A lone tryptophan on a helix is the landmark of this site: a broad, flat aromatic side chain that a binder can cover. It belongs to a bacterial Rrf2 family transcriptional regulator, the target here. The binder is a small protein of 70 residues, with a loop at its start followed by two helices. All structures here are computed, and each effect comes from comparing how a structure prediction model rates the interfaces, so nothing has been measured.

Target sequence: MQITREGDYGIRSVLYLARQPFKKISFVNEISEEYKIPRSFLAKILQKLVKAKLIRSYRGVKGGFSLAKQAREISMLDVIEAIEGKMCLNICLVDKKKCSFSKHCPVSPVWAAVQVKFTDMLKKMNFEDLARQK

Starting binder sequence: GKYPHFFFYLFYILFRILEELMEEVKDKDPEAYRALAARYERFSRQMRRWQREDEEEMEREEEEEEEASN

In silico complex, binder last:
Amino acid sequence: MQITREGDYGIRSVLYLARQPFKKISFVNEISEEYKIPRSFLAKILQKLVKAKLIRSYRGVKGGFSLAKQAREISMLDVIEAIEGKMCLNICLVDKKKCSFSKHCPVSPVWAAVQVKFTDMLKKMNFEDLARQK
Amino acid sequence: GKYPHFFFYLFYILFRILEELMEEVKDKDPEAYRALAARYERFSRQMRRWQREDEEEMEREEEEEEEASN
Repeated sequence: MQITREGDYGIRSVLYLARQPFKKISFVNEISEEYKIPRSFLAKILQKLVKAKLIRSYRGVKGGFSLAKQAREISMLDVIEAIEGKMCLNICLVDKKKCSFSKHCPVSPVWAAVQVKFTDMLKKMNFEDLARQK
Repeated sequence: GKYPHFFFYLFYILFRILEELMEEVKDKDPEAYRALAARYERFSRQMRRWQREDEEEMEREEEEEEEASN
């Protein structure tokens, strides 16, 4: 798993929507301005979140989005995987498609343990709890 | 700040996991320890880079707000 700027923007997008009344339709400019997400990235990020069924888009409303399910049903892991993909669940800072530790690294069992612990913690972080912070 | 900086929370979680595993292998597997320590350092450098970028963005926003109020 990689930690990237696009992942952060995805997390911010879902957090913004989780702080709104359930089913409220929020517009792209709202999300961009309130949570400081560059518009150049935001449209693509929202498409990935829609494809993962974490948010819903609305036809006839330009740039309108809401959560597709309750905030407590959306985990941090769900959002990160929607943006970054599952193929790189290891802690690889630069190569998300080829996690070299899974096959050829003598410390591969240690990295598998890191990955399990990290993903388990991320699964427990839901957006209802995150929305109540600060 | 209207929102938490989730990158710092993610790095914090990751550092705690690495520190725990490094302690577990410290005396038992020096090669695993060195590999974990090297990755810890790489993550630390990435986190510090993100901190600088975030601070620079805050400074630009403050300058823009000051200019807009003139």

The tryptophan is target Trp111. Nearby on the target are Val110, Ala113, Val114, Lys117, Phe118 and Met121, mostly nonpolar. A second nonpolar patch includes Ile11, Leu15, Met76 and Leu130, while Arg5, Arg12 and Arg39 add positive charge. In the starting design, binder Leu18, Leu36 and Arg39 all contact Trp111. The loop supplies Tyr3, Phe6 and Phe7, and Glu53 on helix 2 forms a salt bridge with target Arg5. This is the first working design, and each mutant below is compared with the working design of its moment.

## Mutant 1: Phe6 to Tyr

This mutation in the binder's loop is predicted to be damaging, and the working design stays as it is. Phe6 sits against target Ile11, Leu15, Met76 and Leu130, an entirely nonpolar set. The model gives Tyr6 no reliable position, so its new contacts can't be read. A likely reason is the added hydroxyl, a polar group among greasy neighbors.

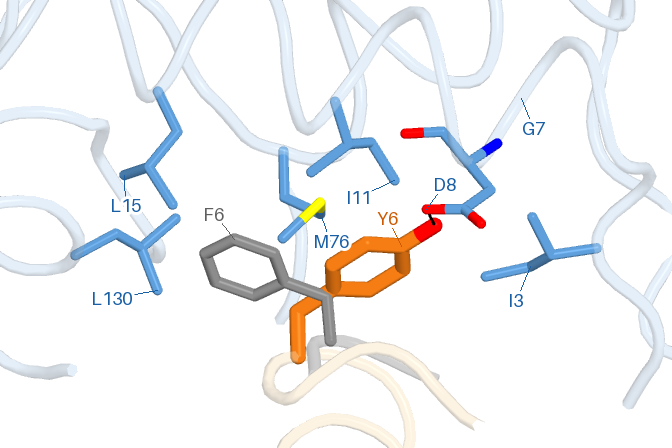
Phe6 to Tyr, with the old side chain in gray, the new one in orange, and target residues including Ile11, Leu15, Met76 and Leu130 in blue. Each close-up shows one of several predicted models, with close polar atoms joined by dashes; some don't hold up in repeat predictions, and the text doesn't count them.

## Mutant 2: Tyr3 to Met

Here the mutation is predicted to be tolerated, with essentially no change, so it isn't carried forward. Tyr3, also in the loop, touches target Arg12, Tyr35 and Lys36. Met3 keeps Arg12 and Tyr35 but loses Lys36, while binder Phe6 picks up a contact with Arg12. Met is also large and mostly nonpolar, which may be why so much of the contact survives.

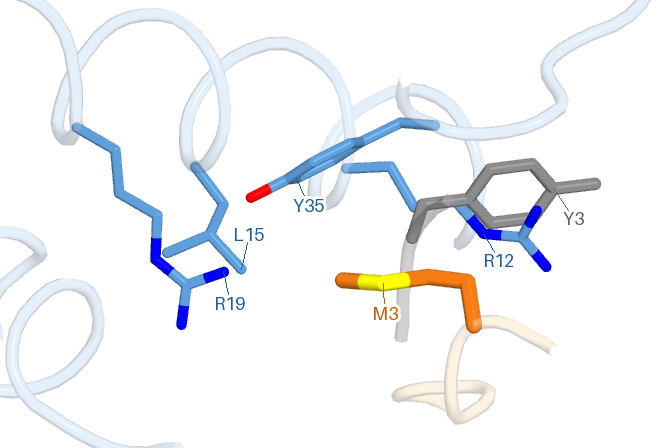
Tyr3 to Met, with target Arg12, Leu15, Arg19 and Tyr35.

## Mutant 3: Phe7 to Tyr and Phe11 to His

Predicted affinity is about level with that of the working design, which remains in place. Phe7, in the loop, lies against target Ile3 and Asp8; Tyr7 keeps only Asp8. Phe11, early in helix 1, rests on Ile3, whereas His11 contacts Met1. The salt bridge from binder Glu53 to target Arg5 also disappears. The contacts show losses that the prediction doesn't penalize, and they don't explain why.

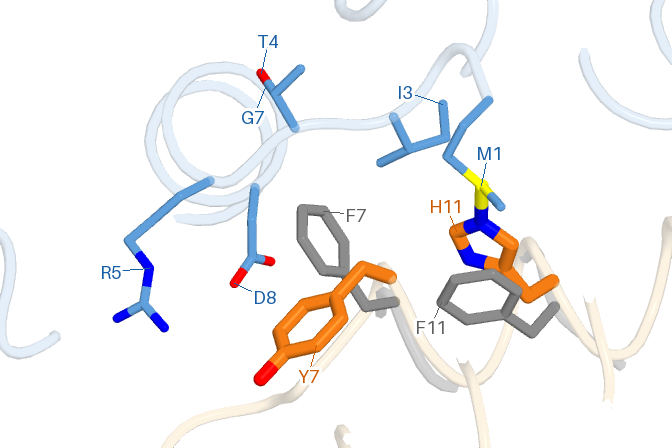
Phe7 to Tyr and Phe11 to His, with target residues including Met1, Ile3, Arg5 and Asp8.

## Mutant 4: Leu21 to Phe

The modelled interaction gets stronger, and this mutant becomes the working design. Leu21, on helix 1, contacts target Val114; Phe21 reaches both Ala113 and Val114. Elsewhere, binder Glu20 and Glu61 gain salt bridges with target Lys117 and Lys36, and the backbone of Trp50 hydrogen-bonds to Arg5. Leu10 loses Ile3. As the only mutation, Phe21 can take the credit, probably because its larger side chain covers more nonpolar surface.

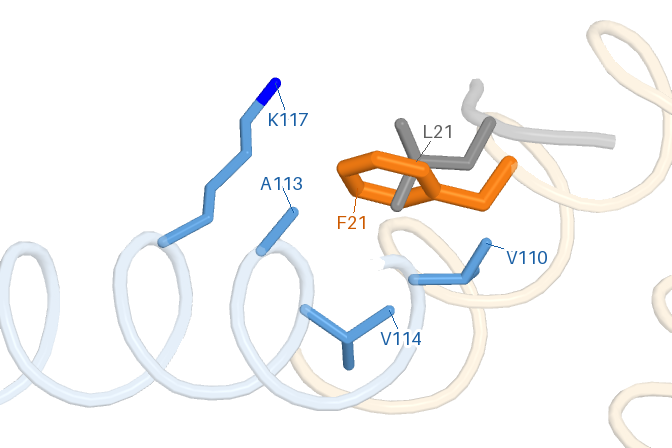
Leu21 to Phe, with target Val110, Ala113, Val114 and Lys117.

## Mutant 5: Phe6 to Val and Leu14 to His

This pair is predicted to be tolerated, but it brings no gain and is left behind. Phe6 now contacts target Leu15, Leu130 and Gln133; the smaller Val6 holds on to the two leucines. On helix 1, Leu14 leaves Phe118 when it becomes His and meets Leu89 instead. Binder Tyr9 gains contact with Leu130 and a hydrogen bond to Gln133, and Phe7 gains Ile11, while Leu18 loses Val114 and Ala35 loses Val107. Val6 is still nonpolar, which may help it pass.

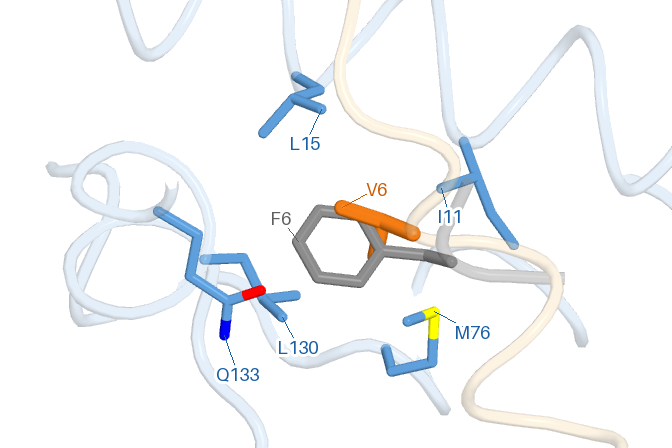
Phe6 to Val, with target Ile11, Leu15, Met76, Leu130 and Gln133.

## Mutant 6: Leu10 to Gln and Ile17 to Val

Predicted binding is stronger, and both mutations enter the working design. Leu10, on helix 1, touches target Met76 and Ile80; Gln10 touches Ile3, Ile11 and Ile80. One turn or so further on, Ile17 contacts Val114, Lys117, Phe118 and Met121, and the smaller Val17 keeps only the first two. The whole pose shifts. Binder Phe7 gains Arg12 and Tyr35, and the backbone of Phe8 hydrogen-bonds to Asp8, while Tyr3 gives up its contacts with Arg12 and Tyr35. The gain can't be assigned to either mutation alone.

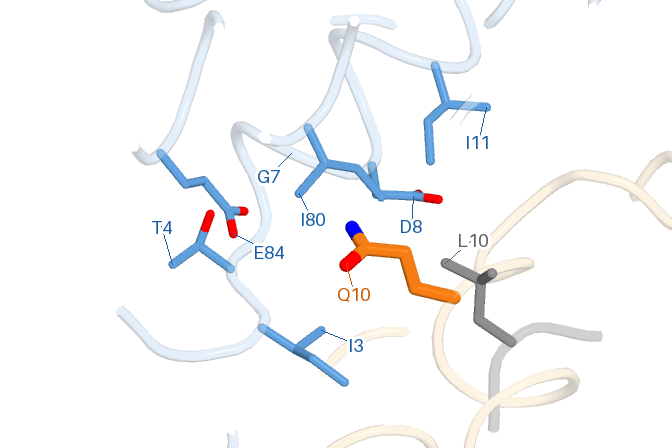
Leu10 to Gln, with target residues including Ile3, Ile11 and Ile80.

## Mutant 7: Ala32 to Phe and Arg39 to Phe

Together these helix 2 mutations are predicted to be severely damaging, and the working design is unchanged. Ala32 makes only light contact with target Val107 and Val110, and Arg39 lies against Trp111. Neither new Phe can be placed reliably. One possibility is that Phe is simply too large where the small Ala32 sits, but the pair doesn't separate the two effects.

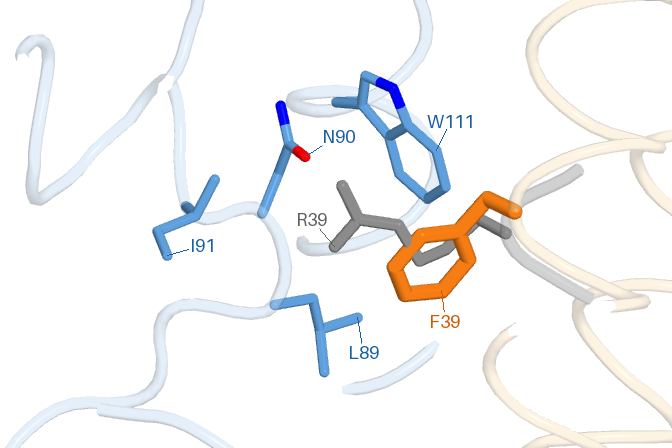
Arg39 to Phe, with target Leu89, Asn90, Ile91 and Trp111.

## Mutant 8: Glu31 to Val

The mutation is predicted to be tolerated, with no meaningful difference, so Glu31 stays. This helix 2 residue contacts target Pro106. Val31 has only slight contact with Pro106 and Val107. Glu31 has no charged partner on the target, so losing its charge probably costs little.

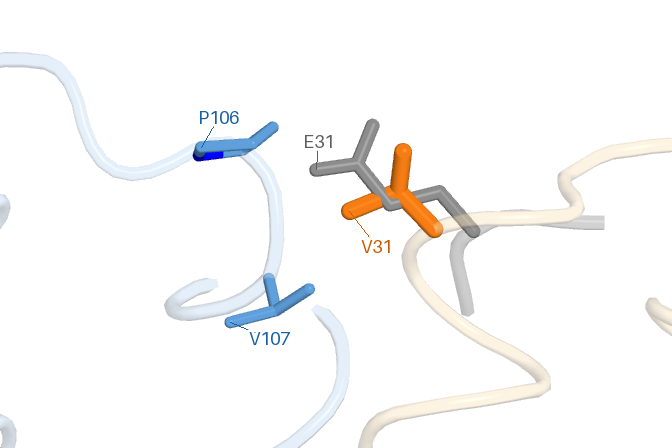
Glu31 to Val, with target Pro106 and Val107.

## Mutant 9: Arg39 to Trp

The modelled interaction gets weaker, and Arg39 is retained. Arg39 and Trp39 both contact target Trp111, so that contact alone isn't what separates them. Binder Phe43 gains Ile3, but Phe7 loses Tyr35 and Asp54 loses its salt bridge with target Arg12. The lost charge pairing may account for part of the drop.

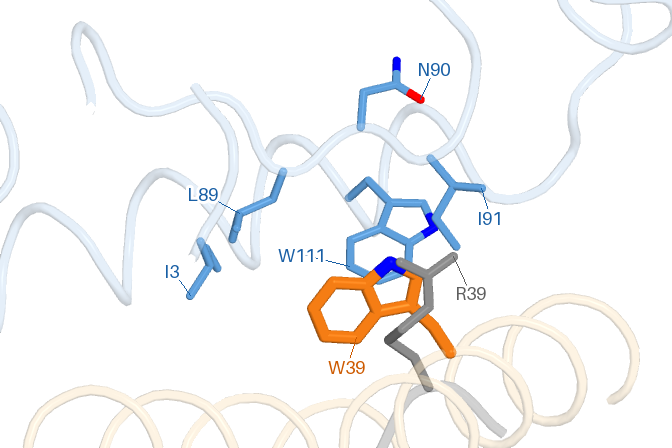
Arg39 to Trp, with target Ile3, Leu89, Asn90, Ile91 and Trp111.

## Mutant 10: Gln10 to Ile and Phe21 to Leu

Predicted affinity is lower, and neither mutation is kept. Gln10 contacts target Ile3, Ile11 and Ile80, while Ile10 contacts Ile3 and Phe118. Leu21 touches the same Ala113, Val114 and Lys117 as Phe21. The pose shifts again: binder Phe7 trades Arg12 and Tyr35 for Asp8, the Phe8 backbone loses its hydrogen bond to Asp8, and Phe6 gains Ile11 and Leu130. Leu21 is smaller than Phe21, which may contribute, though Ile10 could matter as much.

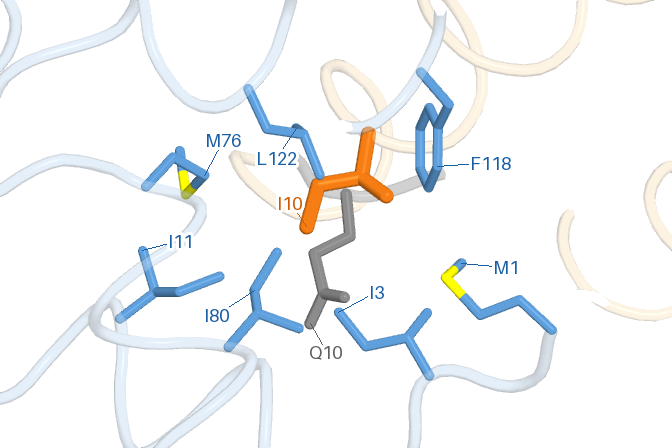
Gln10 to Ile, with target residues including Ile3, Ile11, Ile80 and Phe118.

## Mutant 11: Phe43 to Tyr and Trp50 to Met

This helix 2 pair is predicted to be advantageous and becomes part of the working design. Phe43 has only a light contact with target Ile3, which Tyr43 makes firmer. Trp50 touches Ile3, Thr4 and Arg5; Met50 keeps the last two. Binder Gln46 now hydrogen-bonds through its side chain to the backbone of Ile3. Against that, Leu14 loses Ile3, Leu18 loses Val114, and Asp54 loses a salt bridge with Arg5. The new hydrogen bond plausibly helps, but the two mutations can't be ranked.

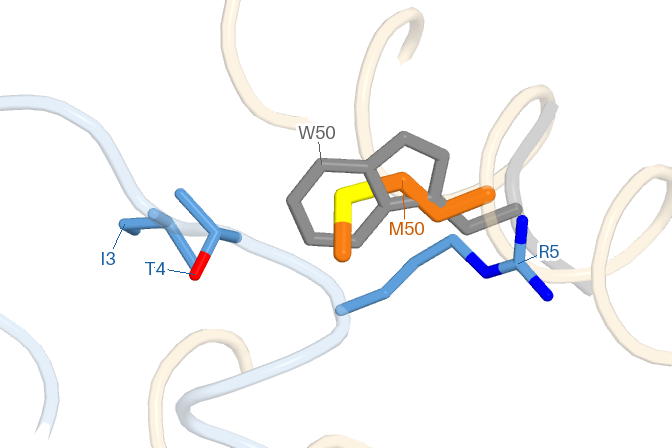
Trp50 to Met, with target Ile3, Thr4 and Arg5.

## Mutant 12: Ala35 to Leu and Met50 to Glu

Predicted binding is far weaker, so the working design stands. Ala35, on helix 2, lightly touches target Trp111, but Leu35 contacts Val107 instead. Met50 touches Thr4 and Arg5; Glu50 gives up Thr4 and forms a salt bridge with Arg5. That opposite-charge pairing looks favorable on paper, yet it doesn't rescue the pair, and the contacts don't explain so large a loss.

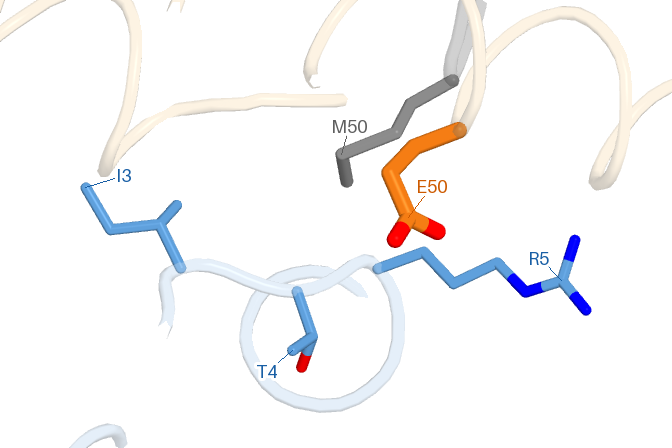
Met50 to Glu, with target Ile3, Thr4 and Arg5.

## Mutant 13: Lys2 to His and Leu18 to Ile

The pair is predicted to be tolerated, with no real change, and isn't adopted. Lys2, in the loop, has no lasting contact with the target at this stage, and neither does His2. On helix 1, Leu18 and Ile18 both touch target Trp111, as might be expected of nonpolar side chains of equal size. Elsewhere, binder Val17 loses Phe118 and Tyr43 loses Ile3.

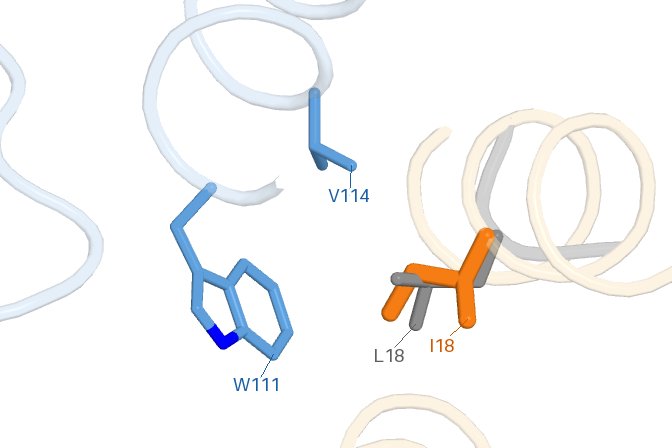
Leu18 to Ile, with target Trp111 and Val114.

## Mutant 14: Phe6 to Glu and Gln46 to Asn

These mutations together are predicted to be severely damaging, and both are dropped. Phe6 now has only slight contact with target Asp8 and Arg19, while the Gln46 side chain hydrogen-bonds to the backbone of Ile3. Neither replacement has a dependable position. Asn is shorter than Gln and may fail to keep that hydrogen bond, but the charge brought in by Glu6 could be equally to blame.

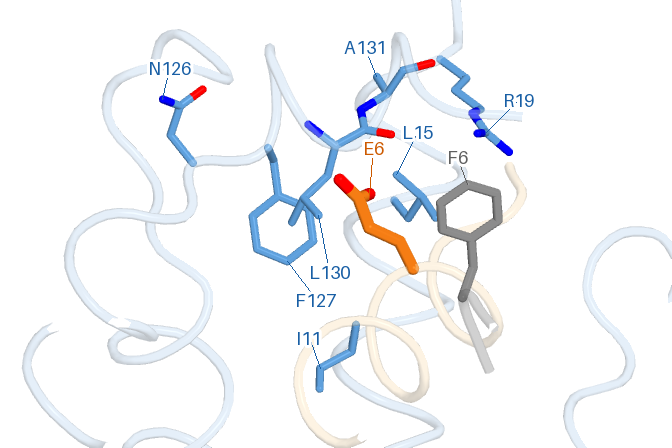
Phe6 to Glu, with target residues including Ile11, Leu15, Arg19 and Leu130.

## Mutant 15: Phe21 to Arg and Glu65 to Gly

The modelled interaction becomes much weaker, and the working design is kept. Phe21 contacts target Ala113, Val114 and Lys117; Arg21 has just a faint contact with Val110. Near the end of helix 2, Glu65 forms a salt bridge with target Arg39, which Gly65 can't do without a charged side chain. The pose shifts, and binder Phe8 loses both its contact with Asp8 and its backbone hydrogen bond there. Phe7 swaps Arg12 for Ile3. Either mutation could carry the damage.

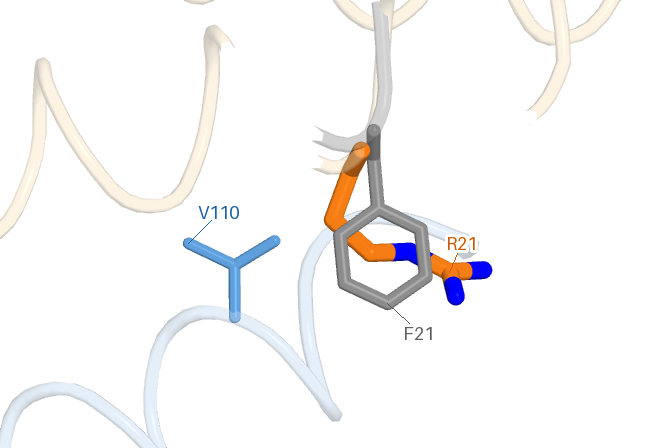
Phe21 to Arg, with target Val110.

## Mutant 16: Tyr9 to Leu and Leu18 to Ile

The pair is predicted to be advantageous, and both mutations are carried forward. Tyr9, at the start of helix 1, touches target Met76 and Leu130; Leu9 keeps Met76. Ile18 again holds Trp111. Binder Ile13 gains Met76, while Val17 loses Phe118. Since Leu18 to Ile also appears in a tolerated pair, Leu9 is the likelier source of the gain, though no mutant tests it alone.

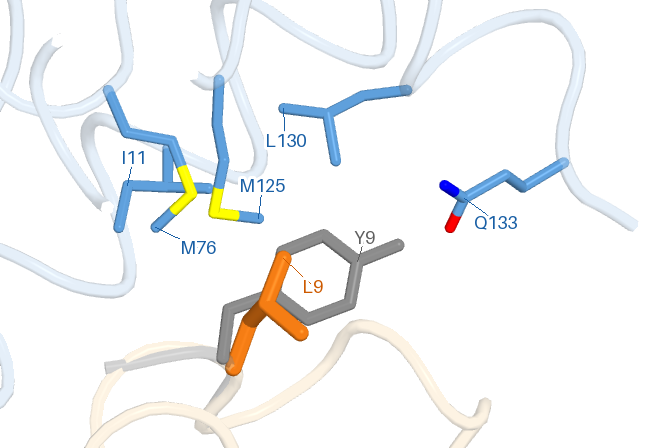
Tyr9 to Leu, with target Ile11, Met76, Met125, Leu130 and Gln133.

## The best design

The last mutant is the overall best, with predicted binding far stronger than that of the starting design.

Final binder sequence: GKYPHFFFLQFYILFRVIEEFMEEVKDKDPEAYRALAARYERYSRQMRRMQREDEEEMEREEEEEEEASN

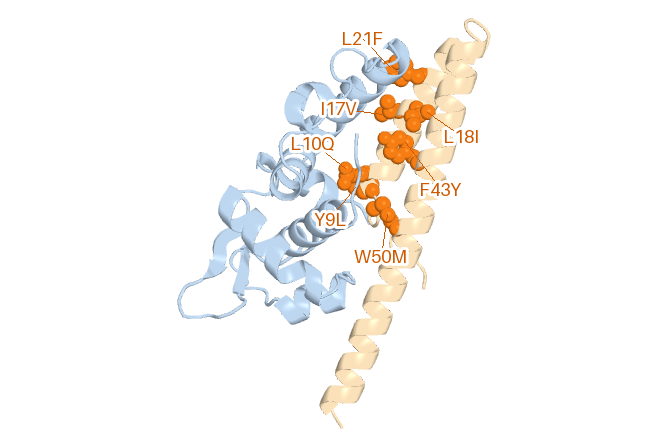
The whole final complex, with the target in pale blue, the binder in pale orange, and the side chains that differ from the start as orange spheres.

## What this target wants from a binder

The predictions favor a nonpolar face on helix 1. Position 21 is the clearest case: Phe beats Leu when tested alone, and the pair containing Arg there fares far worse. Position 18 accepts Leu or Ile against target Trp111, and Leu suits position 9 beside Met76. Gln at position 10 belongs to a favorable pair, and Ile there to an unfavorable one, so a greasier residue isn't automatically better.

In the loop, position 6 favors a nonpolar side chain. Tyr alone weakens the prediction, Val is tolerated alongside another mutation, and Glu appears in a badly damaging pair. Position 3 is more forgiving.

On helix 2, Arg39 is worth keeping against Trp111, since Trp there is predicted to be worse. Tyr43 and Met50 arrive together in a favorable pair, and Gln46 reaches the backbone of Ile3. Acidic side chains suit the target's arginines: in the final model, Glu53 pairs with Arg5, Asp54 with Arg12, and Glu65 with Arg39. An added acid isn't a guaranteed gain, though, as the pair containing Glu50 shows.

The predictions advise against charge at positions 6 and 21, and give reason for caution about larger side chains at 32 and 35, although those warnings rest on paired mutations.